Designing a minibinder for a thioredoxin-like protein

How does a small helical protein grip a surface where glycine-rich loops offer mostly backbone, and aromatic rings lie beside charged side chains? That is the problem posed by this site on the thioredoxin-like fold domain-containing protein from Hydrogenothermaceae. None of these binders has been made or assayed, and all structures and outcomes are computed.

The target sequence: MFPEGADTFLKKRFNELIDPVKLILRKSGKDIDRDIEKVLESISTFSEKISIEINESLSCIDAPCISIQTTEKDFGIRFMGKPDGGEFKTFIDTIVMVSRNEYDLSERTVELIEQIDRPVEIKVFITNTCGWCPPAVLKSYSFAMVNEYITATAIDCYIFSDLAVKYNVATVPKIVINDKVEQIGLKDENQLLGSIFASIS

The starting binder, 79 residues long: SLPPALAAAFAAALAAVHESGNPDGLWDHLLEFVDDYEKNGDGKVTADEFEEMLDIDQDYLKAYQEGRAEEFIEELARR

Structure prediction before any mutation:
Amino acid sequence: MFPEGADTFLKKRFNELIDPVKLILRKSGKDIDRDIEKVLESISTFSEKISIEINESLSCIDAPCISIQTTEKDFGIRFMGKPDGGEFKTFIDTIVMVSRNEYDLSERTVELIEQIDRPVEIKVFITNTCGWCPPAVLKSYSFAMVNEYITATAIDCYIFSDLAVKYNVATVPKIVINDKVEQIGLKDENQLLGSIFASIS
Amino acid sequence: SLPPALAAAFAAALAAVHESGNPDGLWDHLLEFVDDYEKNGDGKVTADEFEEMLDIDQDYLKAYQEGRAEEFIEELARR
Repeated sequence: MFPEGADTFLKKRFNELIDPVKLILRKSGKDIDRDIEKVLESISTFSEKISIEINESLSCIDAPCISIQTTEKDFGIRFMGKPDGGEFKTFIDTIVMVSRNEYDLSERTVELIEQIDRPVEIKVFITNTCGWCPPAVLKSYSFAMVNEYITATAIDCYIFSDLAVKYNVATVPKIVINDKVEQIGLKDENQLLGSIFASIS
Repeated sequence: SLPPALAAAFAAALAAVHESGNPDGLWDHLLEFVDDYEKNGDGKVTADEFEEMLDIDQDYLKAYQEGRAEEFIEELARR
């Protein structure tokens, strides 16, 4: 149960929702699933526009995995982890962004990204104590909202330590695109845009 | 910005979390802080104040990641 100040914050943020949001969980079959379900259920109590679905067939890199989408459209936005602690506000901001179909990208970036006609898979490696990870995640999610070929997944390195080892994650955030192009640390919009195009060359 | 009394109380709570050496507990500590503050009759925390405290926690994590957490806490206490 949240303290009253936290309840008030969530109610205020979720008054901004426009399109209904569906939070789809693909379970891992491990104990952490229960903790994740409790967080999602708690969040959903603050708006009738937020629903939860369990779907073992949700397309994800691995589980546990949460799709943050509208009831009518899957933008390819995924969160692999538990959306609490330092990852909580990013998760809430993503719900609002998805519901409002708003993204923080320049018009030039949108025009270029709209032309992409082949798959782009963005992995954003993060931790719960990473202060620079939220902006990297939100920017990557913005790219996914623009073009159906782009997916973006935030991956918690402690929950997915095997993936962190596989991708040689030493510092966070680390962005890996199509398993070909790597970007270490927070970079600006133009640098991420360049990495996306490099990944499909 | 936070009211002065709330800001001072929150800075002290954050300093205690930092001294514990466990930034993983920051979220739970924020929730406990807000609950205690509200129950002690010091006032209600508004939505904007709660969001600002979330942002302060995020700025603390940036400072921690950069090795300047103590400087950040000292600056926060002076606000």

Each variant is built from the reference, the best design so far, and compared with it. The starting binder is the first reference.

In the binder's third helix, A47 rests against target T8, F9 and K12, while Q65 hydrogen-bonds to the backbone of target G131 and V172. Does A47Q/Q65M make a better binder?

Prediction: No, a far worse one. The model finds no dependable placement for it. Glutamine may crowd the space alanine occupies, and methionine cannot reproduce the hydrogen bonds of an amide.

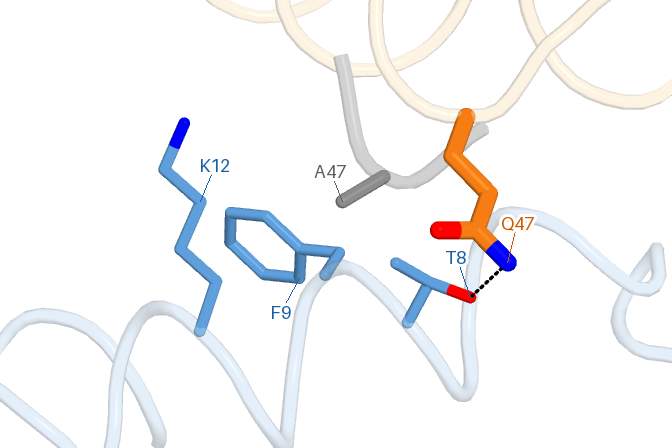
Binder change A47Q beside target T8, F9 and K12, with the old side chain gray, the new one orange and target residues blue. The close-ups each come from a single predicted structure, whose polar contacts are dashed; a bond that most other predictions lack is treated as absent in the text.

Binder L2 lies in a loop without steady target contact. In the third helix, K62 leans on target G131 and W132, and E66 hydrogen-bonds to W132. Is the binder worse after L2V/K62R/E66D?

Prediction: No, it binds about the same. R62 adds a hydrogen bond to the target G131 backbone and D66 keeps the bond to W132. Binder E51 loses its salt bridge to target K89, perhaps offsetting the gain.

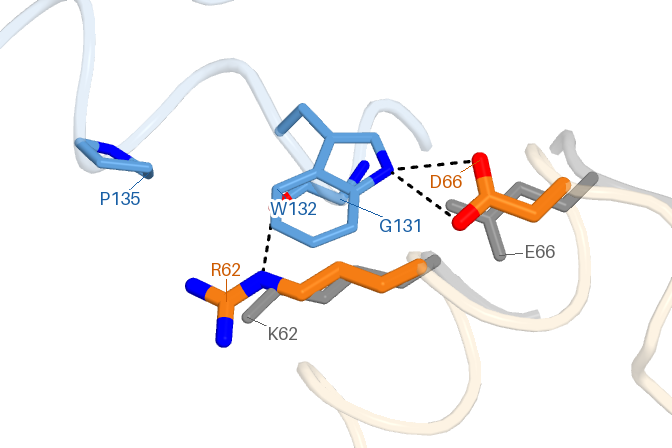
K62R and E66D with target G131, W132 and P135.

Also in the third helix, binder F50 covers target G5, A6 and F9, while E51 touches F9 and pairs with K89. Does F50L/E51K make the binder stickier?

Prediction: No, far less sticky. No reliable complex emerges. Leucine lacks the broad face of a ring, and lysine would bring a positive charge near target K89, so either could be responsible.

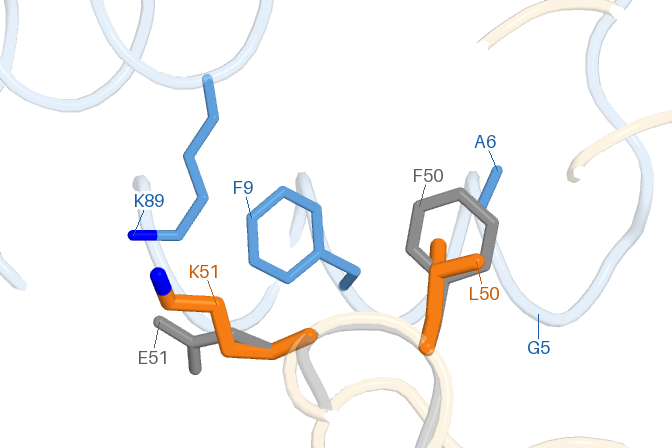
F50L and E51K overlaid on the reference pose, with target G5, A6, F9 and K89.

Farther along that helix from F50, binder L61 contacts target T129. Is binding tighter or looser after F50Y/L61M?

Prediction: Much looser. Both new residues keep the old partners, but binder W27 shifts from target F2 and F88 toward G86 and N128, and binder L31 loses F2. The added hydroxyl may fit poorly, though the contacts do not clearly explain so large a loss.

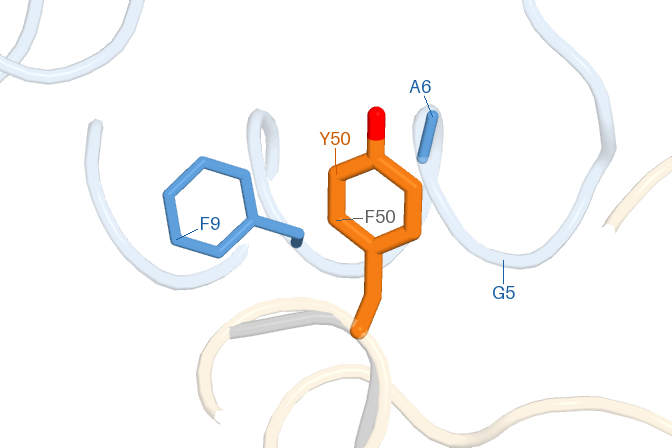
F50Y against target G5, A6 and F9.

Binder D24, in the second helix, grazes target T129, and D55, in the third, forms a salt bridge with target K89. Would D24A/D55E make the complex more or less stable?

Prediction: About equally stable. A24 brushes target N128 and T129, and E55 only just reaches K89, suggesting that this salt bridge is dispensable.

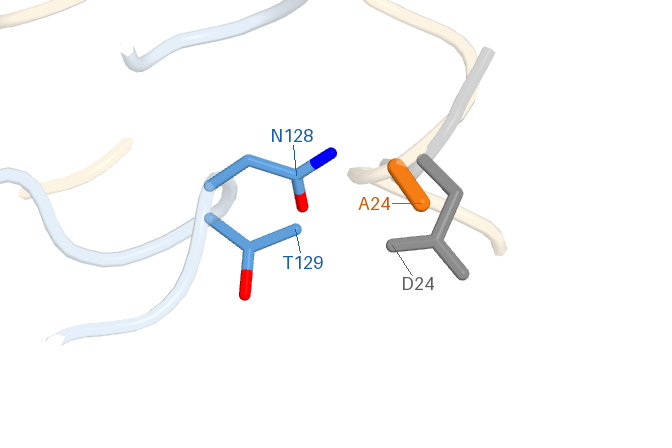
D24A near target N128 and T129.

Binder V45, in the loop before the third helix, touches target G5, and nearby A47 meets T8, F9 and K12. Does V45N/A47T make a better binder?

Prediction: No, a much worse one. N45 has no lasting contact, T47 keeps only target T8, and salt bridges to target E4 and K89 disappear. A polar amide and a branched threonine may suit this close approach poorly.

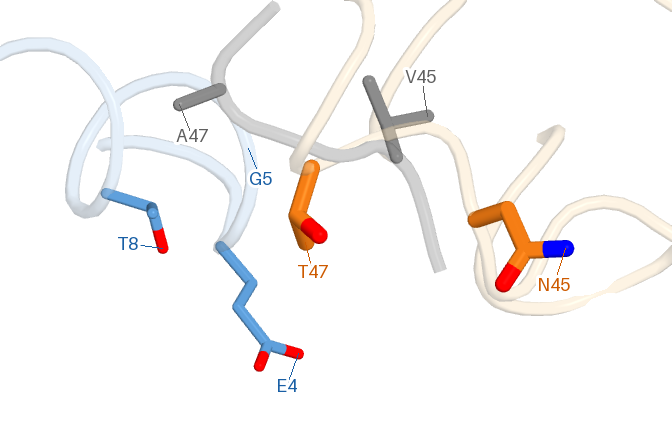
V45N and A47T with target E4, G5 and T8, the old binder overlaid on the new pose.

Binder W27, in the second helix, lies against target F2, G85 and F88. L61 meets target T129, and Q65 bonds to target backbone. Is the binder worse after W27H/L61K/Q65N?

Prediction: Yes, it binds far worse. Its position on the target becomes uncertain. A smaller ring, a new charge and an amide with shorter reach could each contribute.

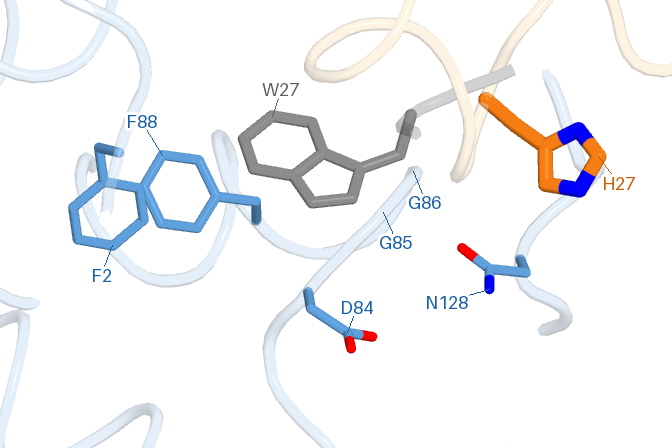
W27H among target F2, D84, G85, G86, F88 and N128.

Binder L31, in the second helix, touches target F2 and P3, while K62 lies along G131 and W132. Does L31M/K62R make the binder stickier?

Prediction: No, about equally sticky. M31 keeps target P3 but loses F2. R62 again bonds to the G131 backbone, again without an overall benefit.

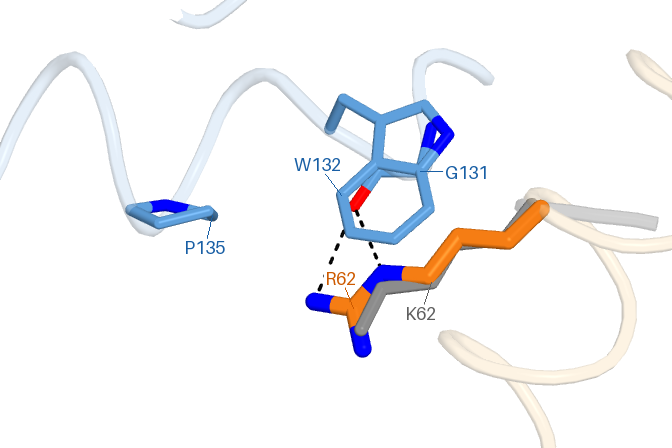
K62R beside target G131, W132 and P135.

Binder E38, in the second helix, hydrogen-bonds to the backbone of target E4 and G5. In the third, F50 and L54 both touch target F9, and L54 also meets K89. Is binding tighter or looser after E38N/F50H/L54W?

Prediction: Far looser. The model cannot settle on a bound arrangement. Asparagine may fall short of the backbone, histidine makes a nonpolar contact more polar, and tryptophan may be too bulky.

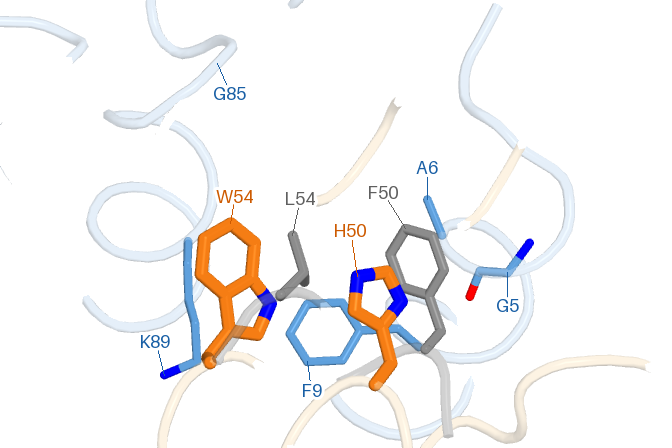
F50H and L54W with target G5, A6, F9, G85 and K89.

Binder P23, early in the second helix, contacts target T129, and L31 contacts F2 and P3. Would P23L/L31M make the complex more or less stable?

Prediction: More stable. This variant becomes the reference. L23 keeps target T129 and M31 keeps P3. Binder W27 trades target F2 and F88 for G86 and a hydrogen bond to the N128 backbone, while binder Q58 bonds to the backbone of target C130. Leucine may seat the helix better than rigid proline, but that change is not tested alone. W27 shifts similarly with F50Y/L61M, so its movement is not a sufficient explanation.

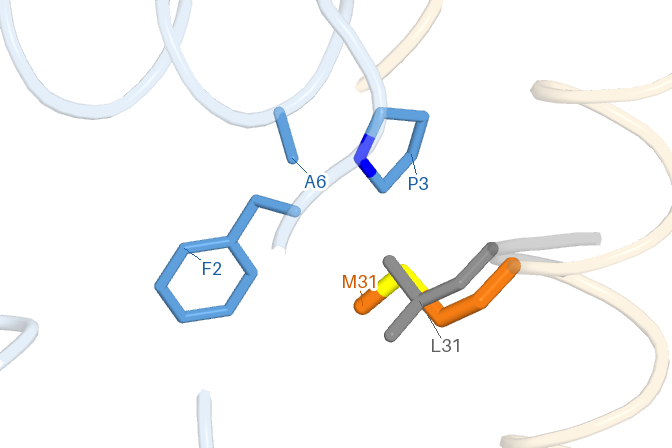
L31M near target F2, P3 and A6.

Binder D35, in the second helix, skims target P3. E51 meets target F9 and K89, and L61 meets T129. Does D35E/E51K/L61A make a better binder?

Prediction: No, a far worse one. It has no trustworthy docking position. Charge reversal near target K89 is again a suspect, though alanine also removes much of the side chain facing T129.

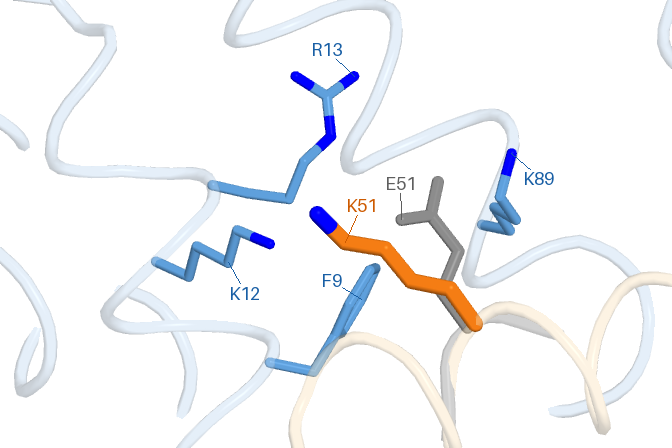
E51K overlaid on the reference pose, with target F9, K12, R13 and K89.

Binder W27 now lies over target G85 and G86 and bonds to N128, while E51 still pairs with K89. Is the binder worse after W27T/E51I?

Prediction: Yes, it binds much worse. The complex is poorly defined. Threonine probably cannot span the glycine loop as a flat indole ring does, and isoleucine offers no charge to target K89.

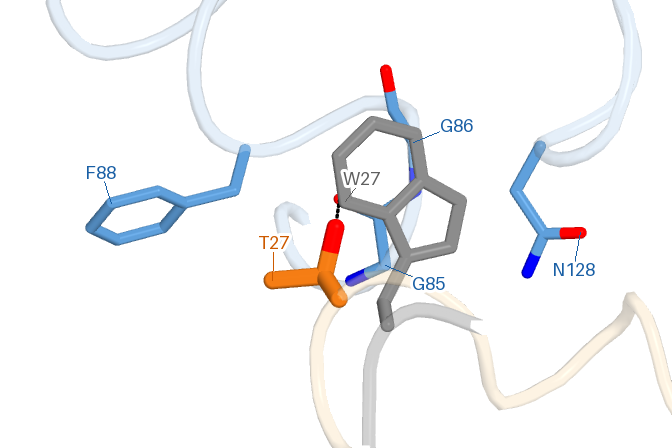
W27T with target G85, G86, F88 and N128.

In the second helix, binder L30 has no steady target contact and M31 touches target P3. Does L30F/M31F make the binder stickier?

Prediction: Yes, stickier. Both changes join the reference. F31 reaches target G85 as well as P3, plausibly because a ring lies well against proline and exposed backbone. F30 makes no steady contact either, but could help through the binder's own packing.

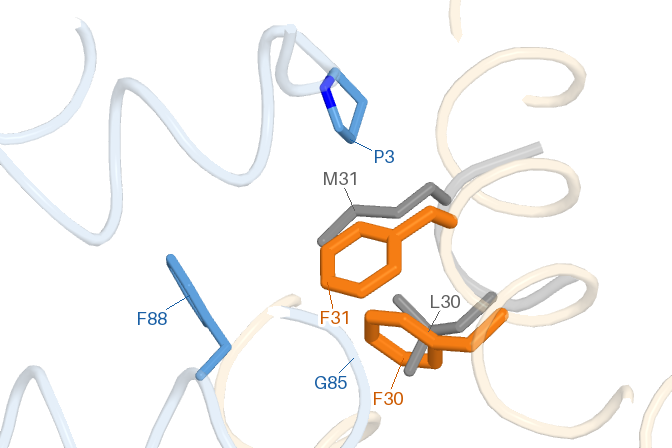
L30F and M31F with target P3, G85 and F88.

Binder V45 now only skirts target G5 and T8, while Q65 still bonds to the backbone of G131 and V172. Is binding tighter or looser after V45N/Q65V?

Prediction: Far looser. No convincing placement is found. Valine's side chain cannot hydrogen-bond, but V45N also appears in an earlier large loss, so both changes remain suspects.

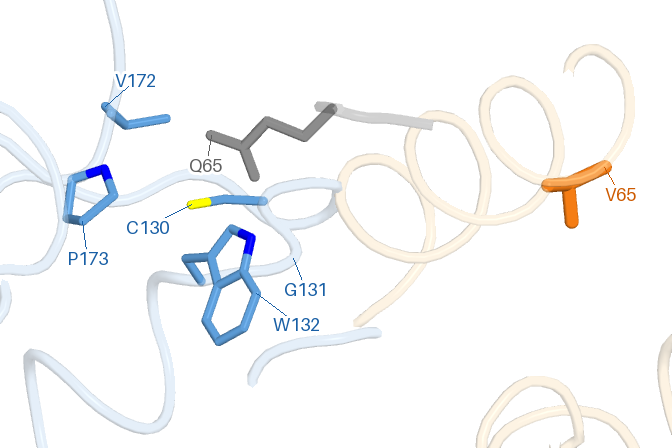
Q65V overlaid on the reference pose, with target C130, G131, W132, V172 and P173.

Binder K62 rests on target G131 and W132, a helical turn from Q65 and its backbone bonds. Would K62W/Q65I make the complex more or less stable?

Prediction: Much less stable. The binding geometry is unresolved. The exposed target backbone probably needs a polar partner, and tryptophan may fit less easily than flexible lysine or arginine.

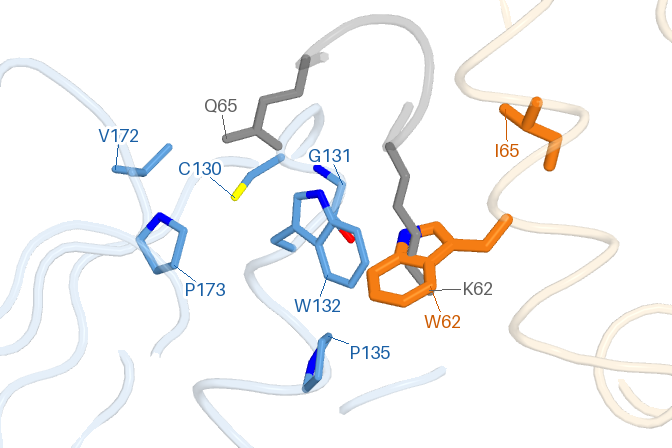
K62W and Q65I overlaid on the reference pose, with target residues including G131, W132 and V172.

Neither binder H18, in the first helix, nor D36, in the second, keeps contact with the target. Does H18N/D36E make a better binder?

Prediction: No, a worse one. The new residues also stay off the target, yet binder Q58 and Q65 lose backbone bonds to target G131 and V172, respectively, and E51 nears the like charge of target D93. The effect seems indirect, and its route is unclear.

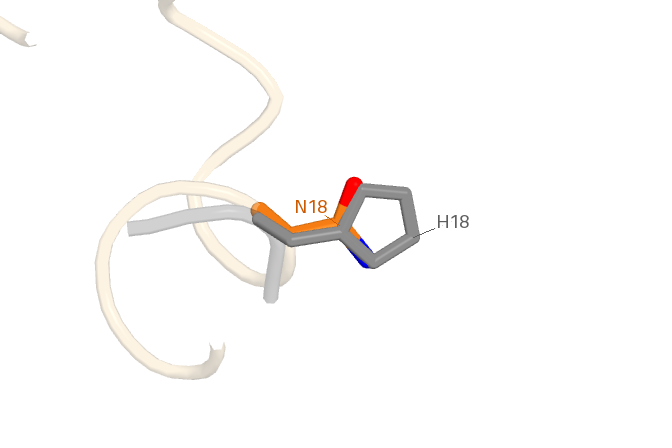
H18N, with no target residue close enough to draw.

Binder E19, in the first helix, has no steady target partner. In the third, L54 touches target K89, while Q58 bonds to the backbone of C130 and G131 and contacts P134. Is the binder worse after E19R/L54T/Q58N?

Prediction: No, it binds better. All three changes enter the reference. T54 keeps target K89, N58 touches G131 without the old hydrogen bonds, and binder V34 moves from target P3 to G5. These contacts do not readily explain the gain, though shorter side chains may let the helices settle differently.

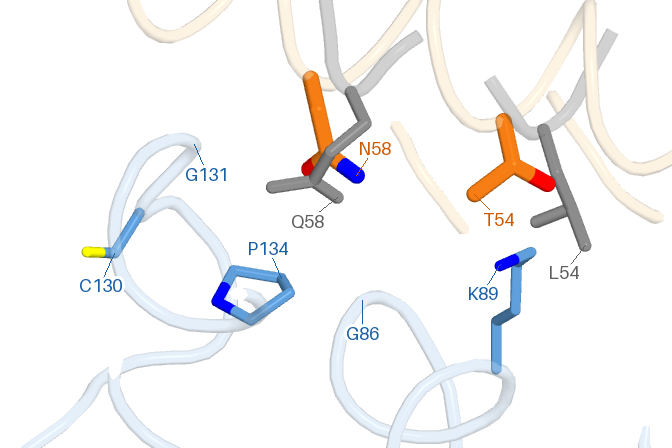
L54T and Q58N with target G86, K89, C130, G131 and P134.

Binder L23 contacts target T129, D35 now sits against the like-charged target E4, and Q65 only brushes W132 and V172. Does L23Y/D35S/Q65L make the binder stickier?

Prediction: No, far less sticky. The model cannot place it reliably, even with a possible repulsion removed. Tyrosine may crowd target T129, or Q65 may matter more than its light contacts suggest.

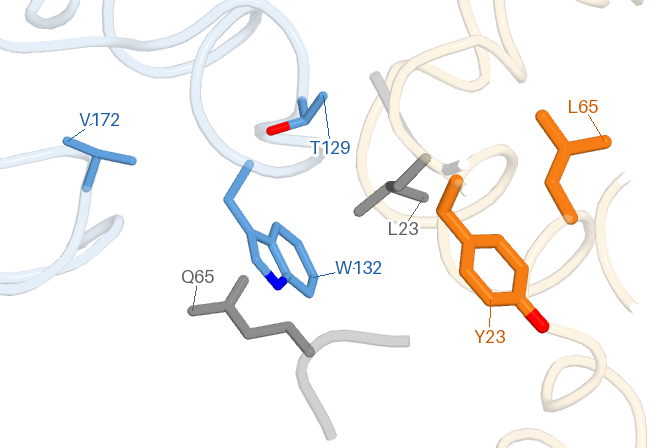
L23Y and Q65L overlaid on the reference pose, with target T129, W132 and V172.

The best design overall carries E19R/P23L/L30F/L31F/L54T/Q58N relative to the start. It is predicted to bind far better than the starting binder, and its interface is modelled with confidence.

Its sequence: SLPPALAAAFAAALAAVHRSGNLDGLWDHFFEFVDDYEKNGDGKVTADEFEEMTDIDNDYLKAYQEGRAEEFIEELARR

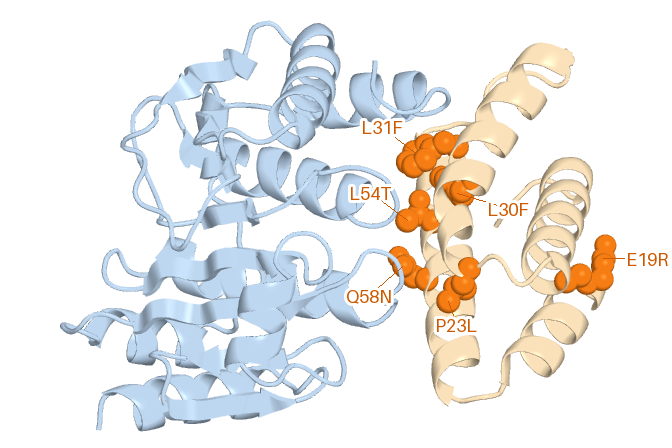
The final complex, with the target pale blue, the binder pale orange and side chains that differ from the start as orange spheres.

What does this target want from a binder? Along the second helix, the predictions favor nonpolar and aromatic side chains: leucine at 23 against target T129, tryptophan at 27 over G85 and G86 with a bond to the N128 backbone, and phenylalanine at 31 against P3, G85 and F88, accompanied by phenylalanine at binder position 30.

Along the third helix, they favor a small alanine at 47 and phenylalanine at 50 beside target F9, with acidic residues at 48 and 51 facing target K12, R13 and K89. Compact polar residues suit 54 and 58, at least together with binder R19. Leucine stays at 61, either lysine or arginine serves at 62, and glutamine is the safest choice at 65.

The predictions argue against shrinking binder W27, enlarging A47, removing the charge of E51, or replacing V45, F50, L61 or Q65. Every variant that does so is predicted to bind far worse, although each carries other changes too, so no single residue is proven essential.